Scientist: What is the target?

Colleague: A DUF1652 domain-containing protein from Pseudomonas. The site combines a helical face, roughly Leu67 to Leu84, with a strand and adjoining loops from Asp41 to Ala47.

Scientist: The target sequence is MYSKPDIQRILETAFLPSKCECVVSGNDSFSVKLINPASGDIELYVAAISWSELSTSRSIAKLVLSLKEQRDLMGKMELSMKRLG

The starting binder, a nanobody, is QVQLQESGGGLVQAGGSLRLSCAASGRDVKIPAFGWFRQAPGKEREFVAAIGRSEDVTKYVDSVKGRFTISRDNSKNTVYLEMNSLKPEDTAVYYCGAIEENKRPGGGRHLKYYWGQGTQVTVSS

Predicted complex (target, then binder):
């Protein structure tokens, strides 16, 4: 089982070079903000993630992969506007 | 094929509000991401906001943070942009965008990009 500080450390290192800010947002939830370190732009914001859903290394890995996928999709959408046909 | 139809644009005074809608129609497909973009006269199209598979995953351009809210209704395959505290510099044609995802038989994923025709938003001083 991972402590909340351990989960935060894992998340904050999983997205480098992007900055990951984890902020407690309720009794048992937190939010994640991924930030481009060069521009300061927010790459992704995720509200209301439940600590209780992150009880195993597998569940933490799934969250990380999901957020990376969603960041990638949003980036691709942004780029595709230049290729609007 | 996915078709996107924007609605909700119009003329509003500065400080006012508008709510844009964009409905995705077509076959039963997966849309992991919607976005809103805008283009003012003489300028390049710029990103406004995007939303992921759930309402909890969002991204906004800095100039609209705190004023605009993106949301989606997955049962209707519809994305919304609630625009508050509108400024004349928000005047633009607003375009809805969507990504369709299909899994390939051999693994990986196949992405297609769709764009609406646009809806005019005009904010007068």
């Amino acid at each position: 089982m991972y402590s909340k500080p351990d989960i935060q450390r894992i998340l904050e290192t999983a997205f480098l070079p992007s900055k990951c800010e984890c902020v407690v947002s309720g009794n048992d939830s937190f939010s994640v903000k991924l930030i481009n370190p060069a521009s300061g732009d927010i790459e992704l914001y995720v509200a209301a993630i439940s600590w209780s859903e992150l009880s195993t290394s597998r569940s933490i890995a799934k969250l990380v992969l999901s957020l990376k996928e969603q960041r990638d999709l949003m980036g691709k959408m942004e780029l595709s506007m230049k290729r609007l046909g | 094929q996915v078709q996107l139809q924007e609605s909700g644009g119009g003329l509003v005074q500065a400080g006012g509000s508008l709510r844009l809608s964009c409905a995705a129609s077509g076959r039963d497909v997966k849309i992991p991401a919607f976005g809103w973009f805008r283009q003012a006269p003489g300028k390049e199209r710029e990103f406004v906001a995007a939303i992921g598979r759930s309402e909890d995953v969002t991204k906004y351009v800095d100039s609209v943070k705190g004023r605009f809210t993106i949301s989606r209704d997955n049962s209707k395959n519809t994305v919304y942009l609630e625009m508050n505290s509108l400024k004349p510099e928000d005047t633009a044609v607003y375009y809805c965008g969507a990504i369709e995802e299909n899994k390939r038989p051999g693994g990986g994923r196949h992405l297609k990009y769709y764009w609406g025709q646009g809806t005019q938003v005009t904010v007068s001083s």

How do they meet?

Colleague: Numbering runs sequentially along each chain, without an antibody scheme. The binder's CDR2 pairs backbones with target Tyr45 and Ala47, while its CDR1, CDR3 and framework cover target Leu73, Met77 and Met81. All structures and binding outcomes here come from computation, with no experimental measurement behind them. Each variant is compared with the incumbent, the best design so far.

Scientist: Do I51S, D56W and V57M, all in CDR2, weaken the interaction?

Colleague: No, it is predicted to tighten, and this becomes the incumbent. Binder Trp56 keeps the backbone hydrogen bond to target Ala47 and adds packing against Ala47 and Ala48. Binder Met57 retains target Val46 and Gln70 but loses Leu44, while position 51 still only grazes target Met74. The added packing may help, but no substitution is isolated.

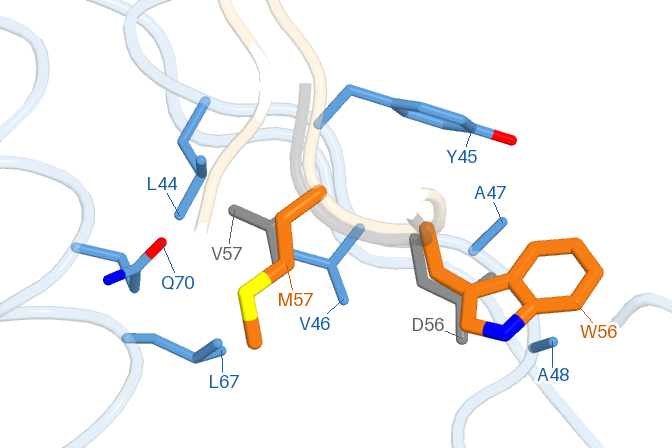
V57M and D56W near target Leu44, Val46, Ala47 and Ala48, with old side chains gray, new ones orange and target residues blue. These views use one predicted model apiece and draw its polar contacts as dashes; the discussion ignores those that don't recur across predictions.

Scientist: If we swap in F34Y in CDR1, with R53L and K59M in CDR2, does the binder hold on differently?

Colleague: Yes, its predicted hold is far poorer, with no reliable placement on the target. In the incumbent, Lys59 forms a salt bridge with target Glu78, and Arg53 contacts target Gln70. Methionine cannot supply that charge pair, which is one possible cause.

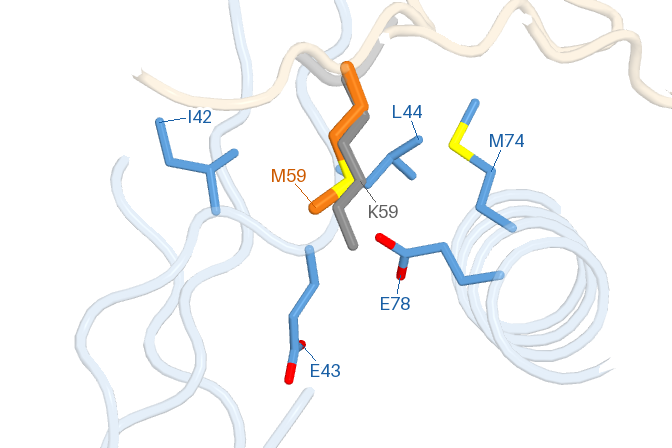
K59M overlaid on the incumbent's pose, near target Glu43 and Glu78.

Scientist: Compare the incumbent with G35Y in CDR1 plus A98I, R109G and L111V in CDR3. Which binds more tightly?

Colleague: The incumbent, by a wide predicted margin, and the variant's position is uncertain. Binder Gly35 and Ala98 lie at the edge of target Met77, so larger side chains may crowd it. Binder Arg109's salt bridges to target Glu69 and Asp72 are also given up.

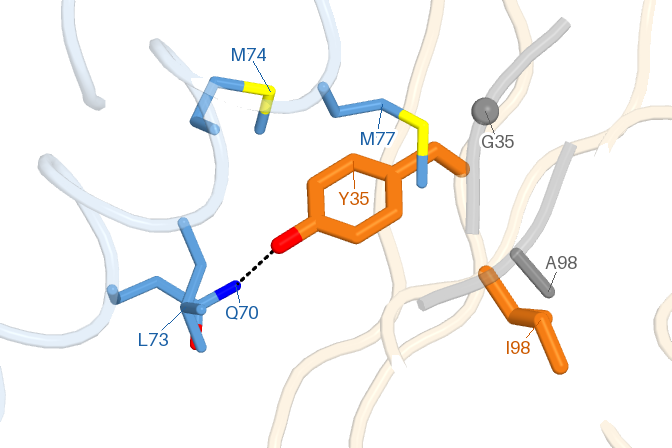
G35Y and A98I near target Leu73, Met74 and Met77.

Scientist: Is a variant with A50I in CDR2, and G97F and L111M in CDR3, worse at binding?

Colleague: Yes, far worse in the prediction, which finds no dependable arrangement. Binder Ala50 rests against target Met74, and Gly97 skims target Met77. Small residues here plausibly leave room for those methionines, though the separate effects are unknown.

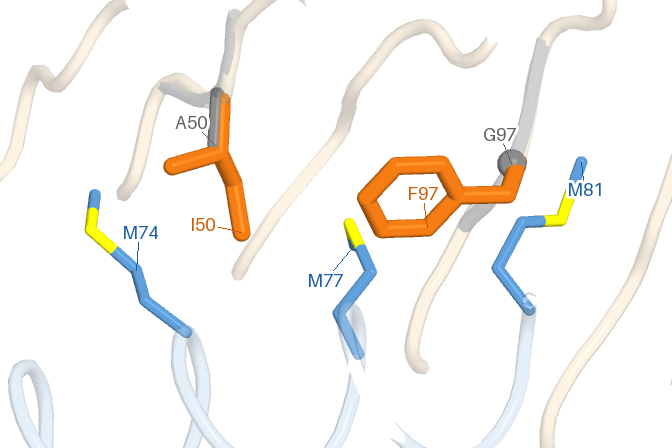
A50I and G97F overlaid on the incumbent's pose, near target Met74, Met77 and Met81.

Scientist: Would Y113W alone, in CDR3, bind better or worse?

Colleague: Worse, as modelled. Binder Tyr113 lies against target Lys76 and Ser80, whereas tryptophan keeps Ser80 and trades Lys76 for Met77. Framework Tyr95 also loses target Met81. The larger ring may fit this face less well, despite a new hydrogen bond from binder Lys59 to target Ile42's backbone.

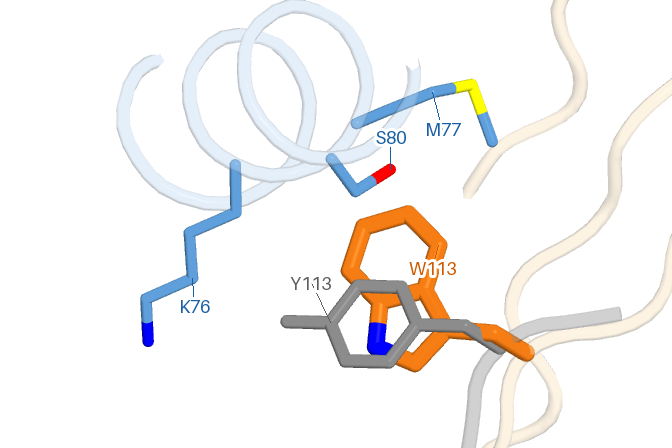
Y113W beside target Lys76, Met77 and Ser80.

Scientist: Does W56N, in CDR2, weaken the interaction?

Colleague: No, the computed interaction tightens, so Asn56 is carried forward. It gives up target Ala48 but keeps the packing and backbone pairing with Ala47, and adds another hydrogen bond to that residue's backbone. A small amide seems to suit this exposed backbone better than a large ring.

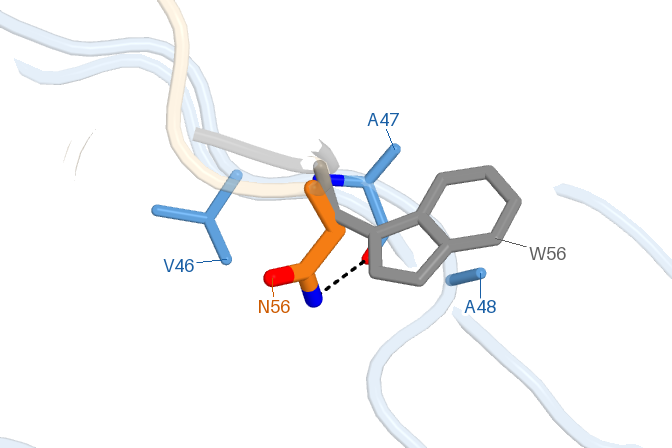
W56N beside target Val46, Ala47 and Ala48.

Scientist: With G52N, N56E and K59L, all in CDR2, does the hold change?

Colleague: Yes, it is expected to fall sharply, and no trustworthy pose emerges. Binder Asn56's amide is gone, as is the charge that Lys59 offers target Glu78. A side chain also appears at binder position 52, near target Gln70 and Met74. Any of these could contribute.

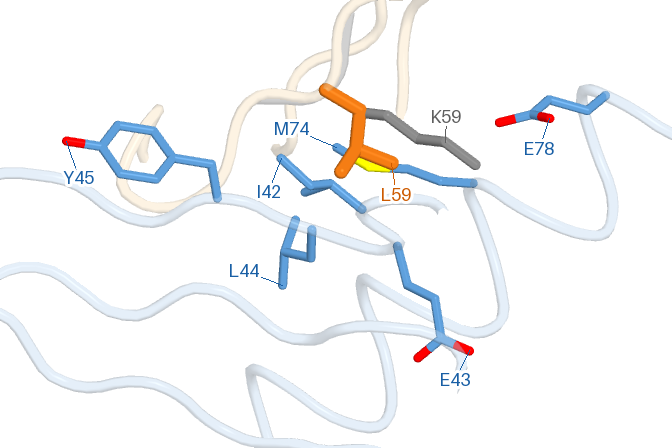
K59L overlaid on the incumbent's pose, near target Glu43 and Glu78.

Scientist: Which binds more tightly, the incumbent or G52D and M57F in CDR2 with I99L in CDR3?

Colleague: The predictions strongly favor the incumbent and cannot place the variant with confidence. Aspartate brings a charge near target Met74, and a rigid ring replaces the flexible methionine against target Val46 and Gln70. Either might fit poorly, and leucine also reshapes the side chain covering target Leu73 and Met77.

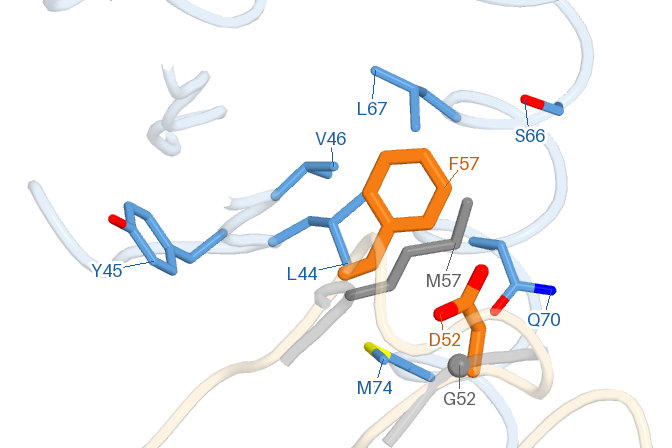
M57F and G52D overlaid on the incumbent's pose, near target Val46, Gln70 and Met74.

Scientist: Is K59Y in CDR2, with I99Y and Y113M in CDR3, worse than the incumbent?

Colleague: Yes, its predicted binding is much worse, with the pose unresolved. The salt bridge to target Glu78 is again forfeited. Tyrosine may also be too bulky where binder Ile99 meets target Leu73 and Met77, and the ring over target Ser80 is removed.

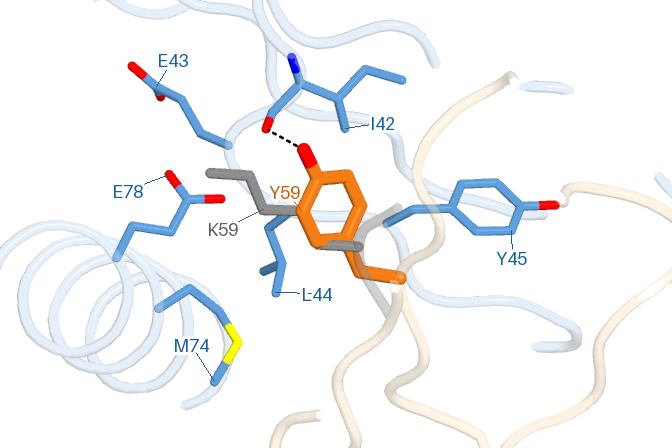
K59Y near target Glu43 and Glu78.

Scientist: Would A50Y, G52S and T58W, in CDR2, bind better or worse?

Colleague: Far worse, by prediction, even though contacts are added. Binder Tyr50 reaches target Leu44 and hydrogen-bonds to Gln70, Ser52 leans on Gln70, and Trp58 covers target Tyr45 and Ala47. However, binder Pro32 and Arg53 lose their backbone hydrogen bonds with target Gln70, and Arg53 its salt bridge to Glu69. The added bulk may displace better interactions.

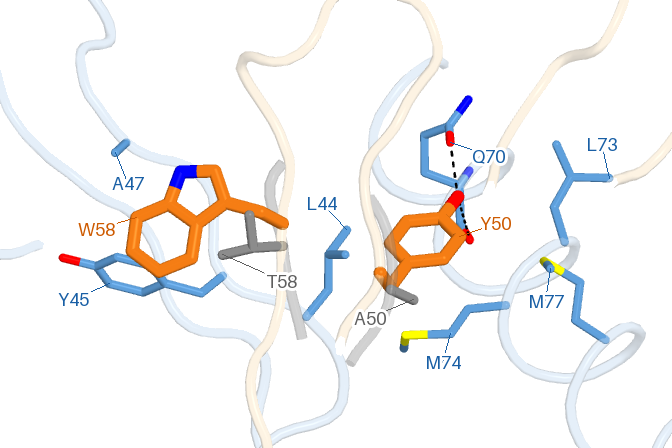
A50Y and T58W near target Leu44, Tyr45, Ala47, Gln70 and Met74.

Scientist: Does Y113F, in CDR3, weaken the interaction?

Colleague: No, it is essentially unaffected in the model, and the incumbent stays. Phenylalanine keeps target Ser80 and also touches Lys76 and Met77. The hydroxyl therefore seems dispensable, and a six-membered ring appears to fit better than tryptophan.

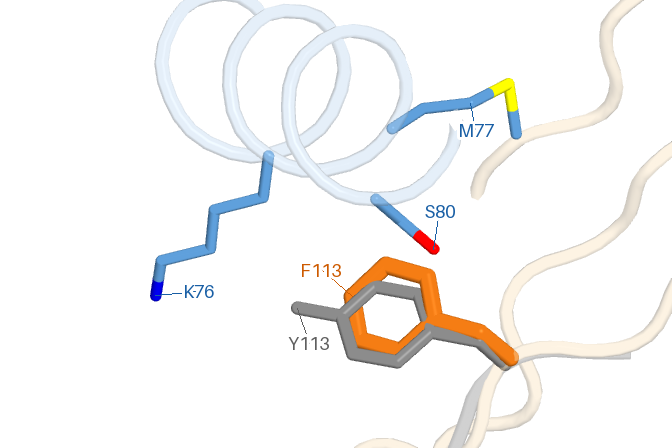
Y113F beside target Lys76, Met77 and Ser80.

Scientist: If we swap in A33V in CDR1, with I99V and R109T in CDR3, does the binder hold on differently?

Colleague: Yes, it is predicted to hold better, and all three are kept. Binder Ala33 only brushes target Met77, but valine nestles against Leu73, Met74 and Met77. Binder Val99 keeps Met77 and releases Leu73. Thr109 makes no lasting contact, and both positions 109 and 53 lose salt bridges to target Glu69. Fuller hydrophobic packing may outweigh those losses, as may binder Glu101 no longer sitting near that same acid.

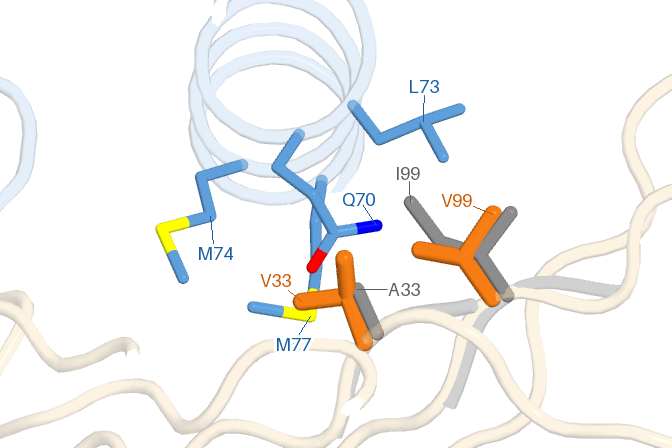
A33V and I99V near target Leu73, Met74 and Met77.

Scientist: Compare V33D in CDR1, plus R53T, M57F and T58F in CDR2, with the incumbent. Which binds more tightly?

Colleague: The incumbent is far ahead in predicted binding, and the variant has no convincing pose. Aspartate puts a charge where binder Val33 meets the target's hydrophobic patch, which is probably costly. Threonine also shortens the side chain against target Gln70, and new rings may crowd the strand around target Tyr45 and Val46.

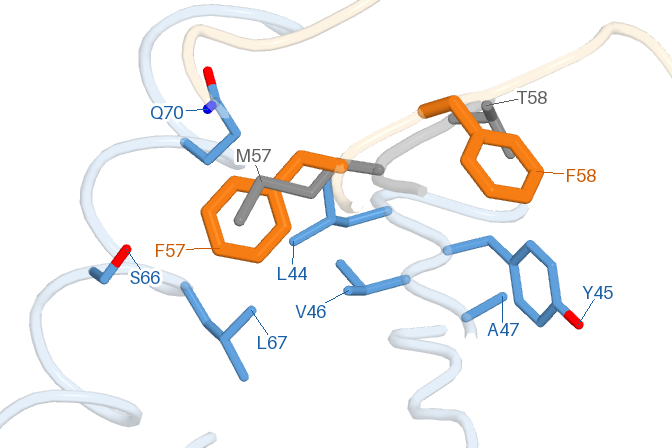
M57F and T58F near target Tyr45, Val46 and Gln70.

Scientist: Is F34M in CDR1 and M57V in CDR2, with E101R and L111E in CDR3, worse at binding?

Colleague: No, it is predicted to be better and becomes the incumbent. Binder Arg101, where glutamate had no stable partner, forms a salt bridge with target Asp72 and lies against Leu73. Binder Val57 trades target Gln70 for Leu44, and Arg53 regains target Glu69. Binder Glu111 keeps target Lys76 but loses Leu73, while position 34 stays marginal. These gains seem to outweigh the like charges, binder Arg101 near Lys76 and Glu111 near Asp72, though the credit cannot be divided.

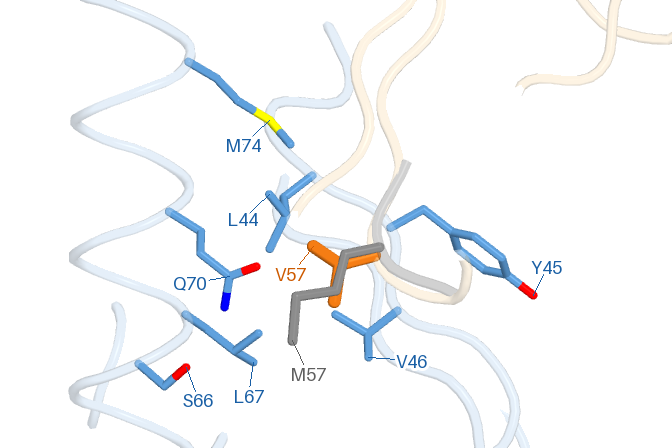
M57V near target Leu44, Val46 and Gln70.

Scientist: Would R53W, N56S and V57T, in CDR2, bind better or worse?

Colleague: Worse, according to the model. Binder Trp53 keeps the backbone hydrogen bond with target Gln70 but loses the packing there and the Glu69 salt bridge. Ser56 lacks asparagine's extra hydrogen bond to target Ala47. Thr57 keeps target Leu44 and Val46, but its hydroxyl may suit them poorly.

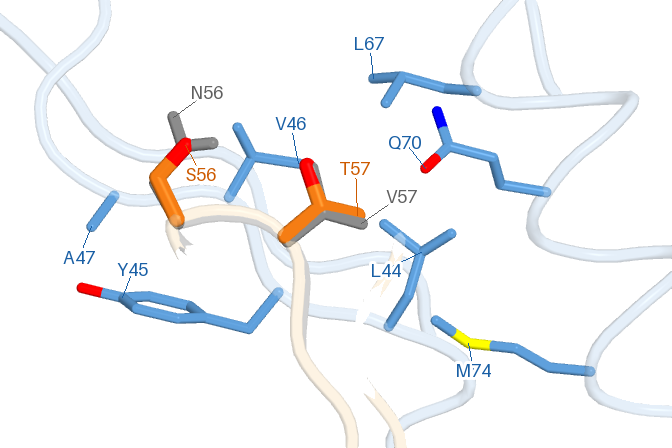
V57T and N56S near target Leu44, Val46 and Ala47.

Scientist: Do S51I, N56S and V57T in CDR2, with K112S in CDR3, weaken the interaction?

Colleague: Yes, the prediction is weaker. Binder position 51 remains marginal, and 112 has no consistent target contact. With Arg53 retained this time, suspicion falls on the shared substitutions, which remove a hydrogen bond to target Ala47 and add polarity beside Leu44 and Val46.

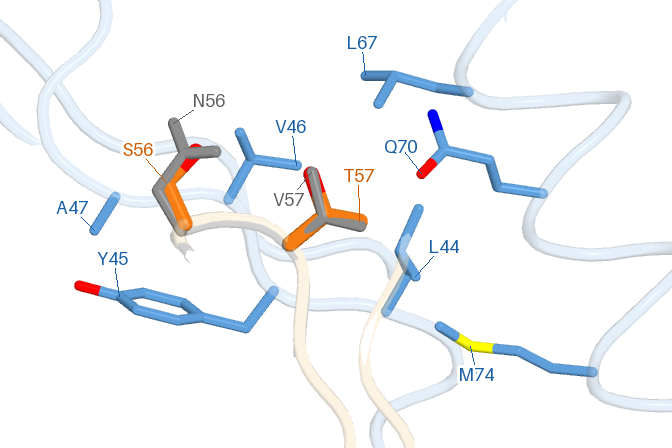
V57T and N56S beside the target's Leu44 to Ala47 stretch.

Scientist: With S51I and N56I in CDR2, and V99I and T109P in CDR3, does the hold change?

Colleague: Yes, the modelled hold is much weaker. Binder Ile56 touches target Val46 and Ala47 but loses both hydrogen bonds to Ala47, a plausible cause. Binder Ile99 adds target Lys76, and Pro109 makes no firm contact. Elsewhere, binder Phe37, Arg101 and Tyr113 lose target Glu78, Leu73 and Met77, respectively.

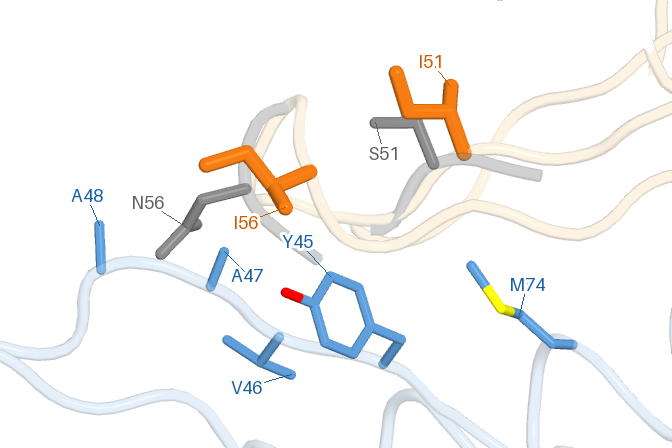
N56I and S51I near target Val46, Ala47 and Met74.

Scientist: Which binds more tightly, the incumbent or D28T in CDR1, S51I in CDR2 and E100T in CDR3?

Colleague: Neither; they look equivalent in the prediction, so the incumbent stays. Binder positions 28 and 100 have no persistent target contact, and 51 still just grazes target Met74. This suggests S51I contributes little to the earlier losses.

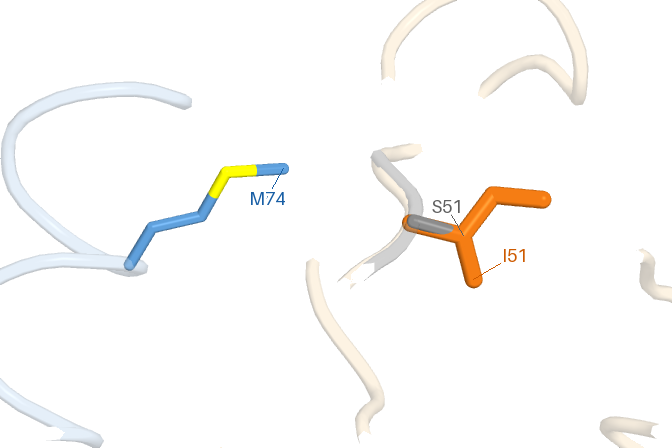
S51I near target Met74.

Scientist: Which design is best overall?

Colleague: The one carrying A33V, F34M, I51S, D56N, I99V, E101R, R109T and L111E relative to the start. Its predicted binding is far better, with a confidently modelled interface. Its sequence is QVQLQESGGGLVQAGGSLRLSCAASGRDVKIPVMGWFRQAPGKEREFVAASGRSENVTKYVDSVKGRFTISRDNSKNTVYLEMNSLKPEDTAVYYCGAVERNKRPGGGTHEKYYWGQGTQVTVSS

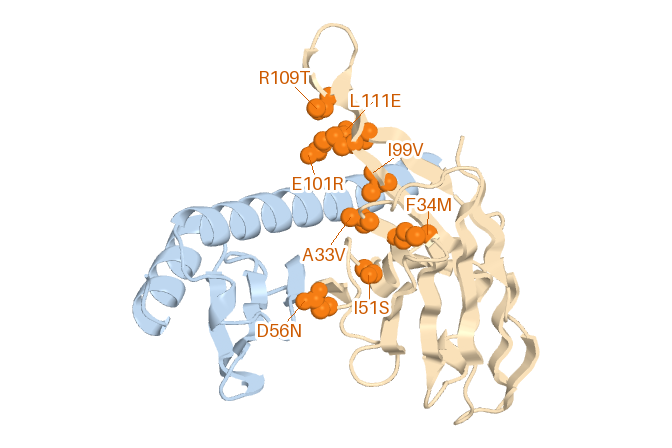
The final complex, with the target pale blue, the binder pale orange and side chains that differ from the start as orange spheres.

Scientist: So what does this target want from a binder?

Colleague: The predictions favor compact hydrophobic side chains over target Leu73, Met74 and Met77, supplied by binder Val33, Ala50 and Val99. Framework Phe37 and Trp115 extend that cover to target Met81, and binder position 113 suits tyrosine or phenylalanine.

Along the target's strand, they favor backbone pairing through binder positions 56 and 58, with asparagine at 56 for target Ala47 and a nonpolar residue at 57 for Val46. Around the edge, binder Arg53, Lys59 and Arg101 meet target Glu69, Glu78 and Asp72, although none is tested alone.

They disfavor tryptophan at binder position 113 and, judging from combined substitutions, bulk at 35, 50, 52, 97 and 98, charge at 33, and loss of the lysine at 59. Extra contacts are not expected to help if they disrupt the existing hydrogen bonds.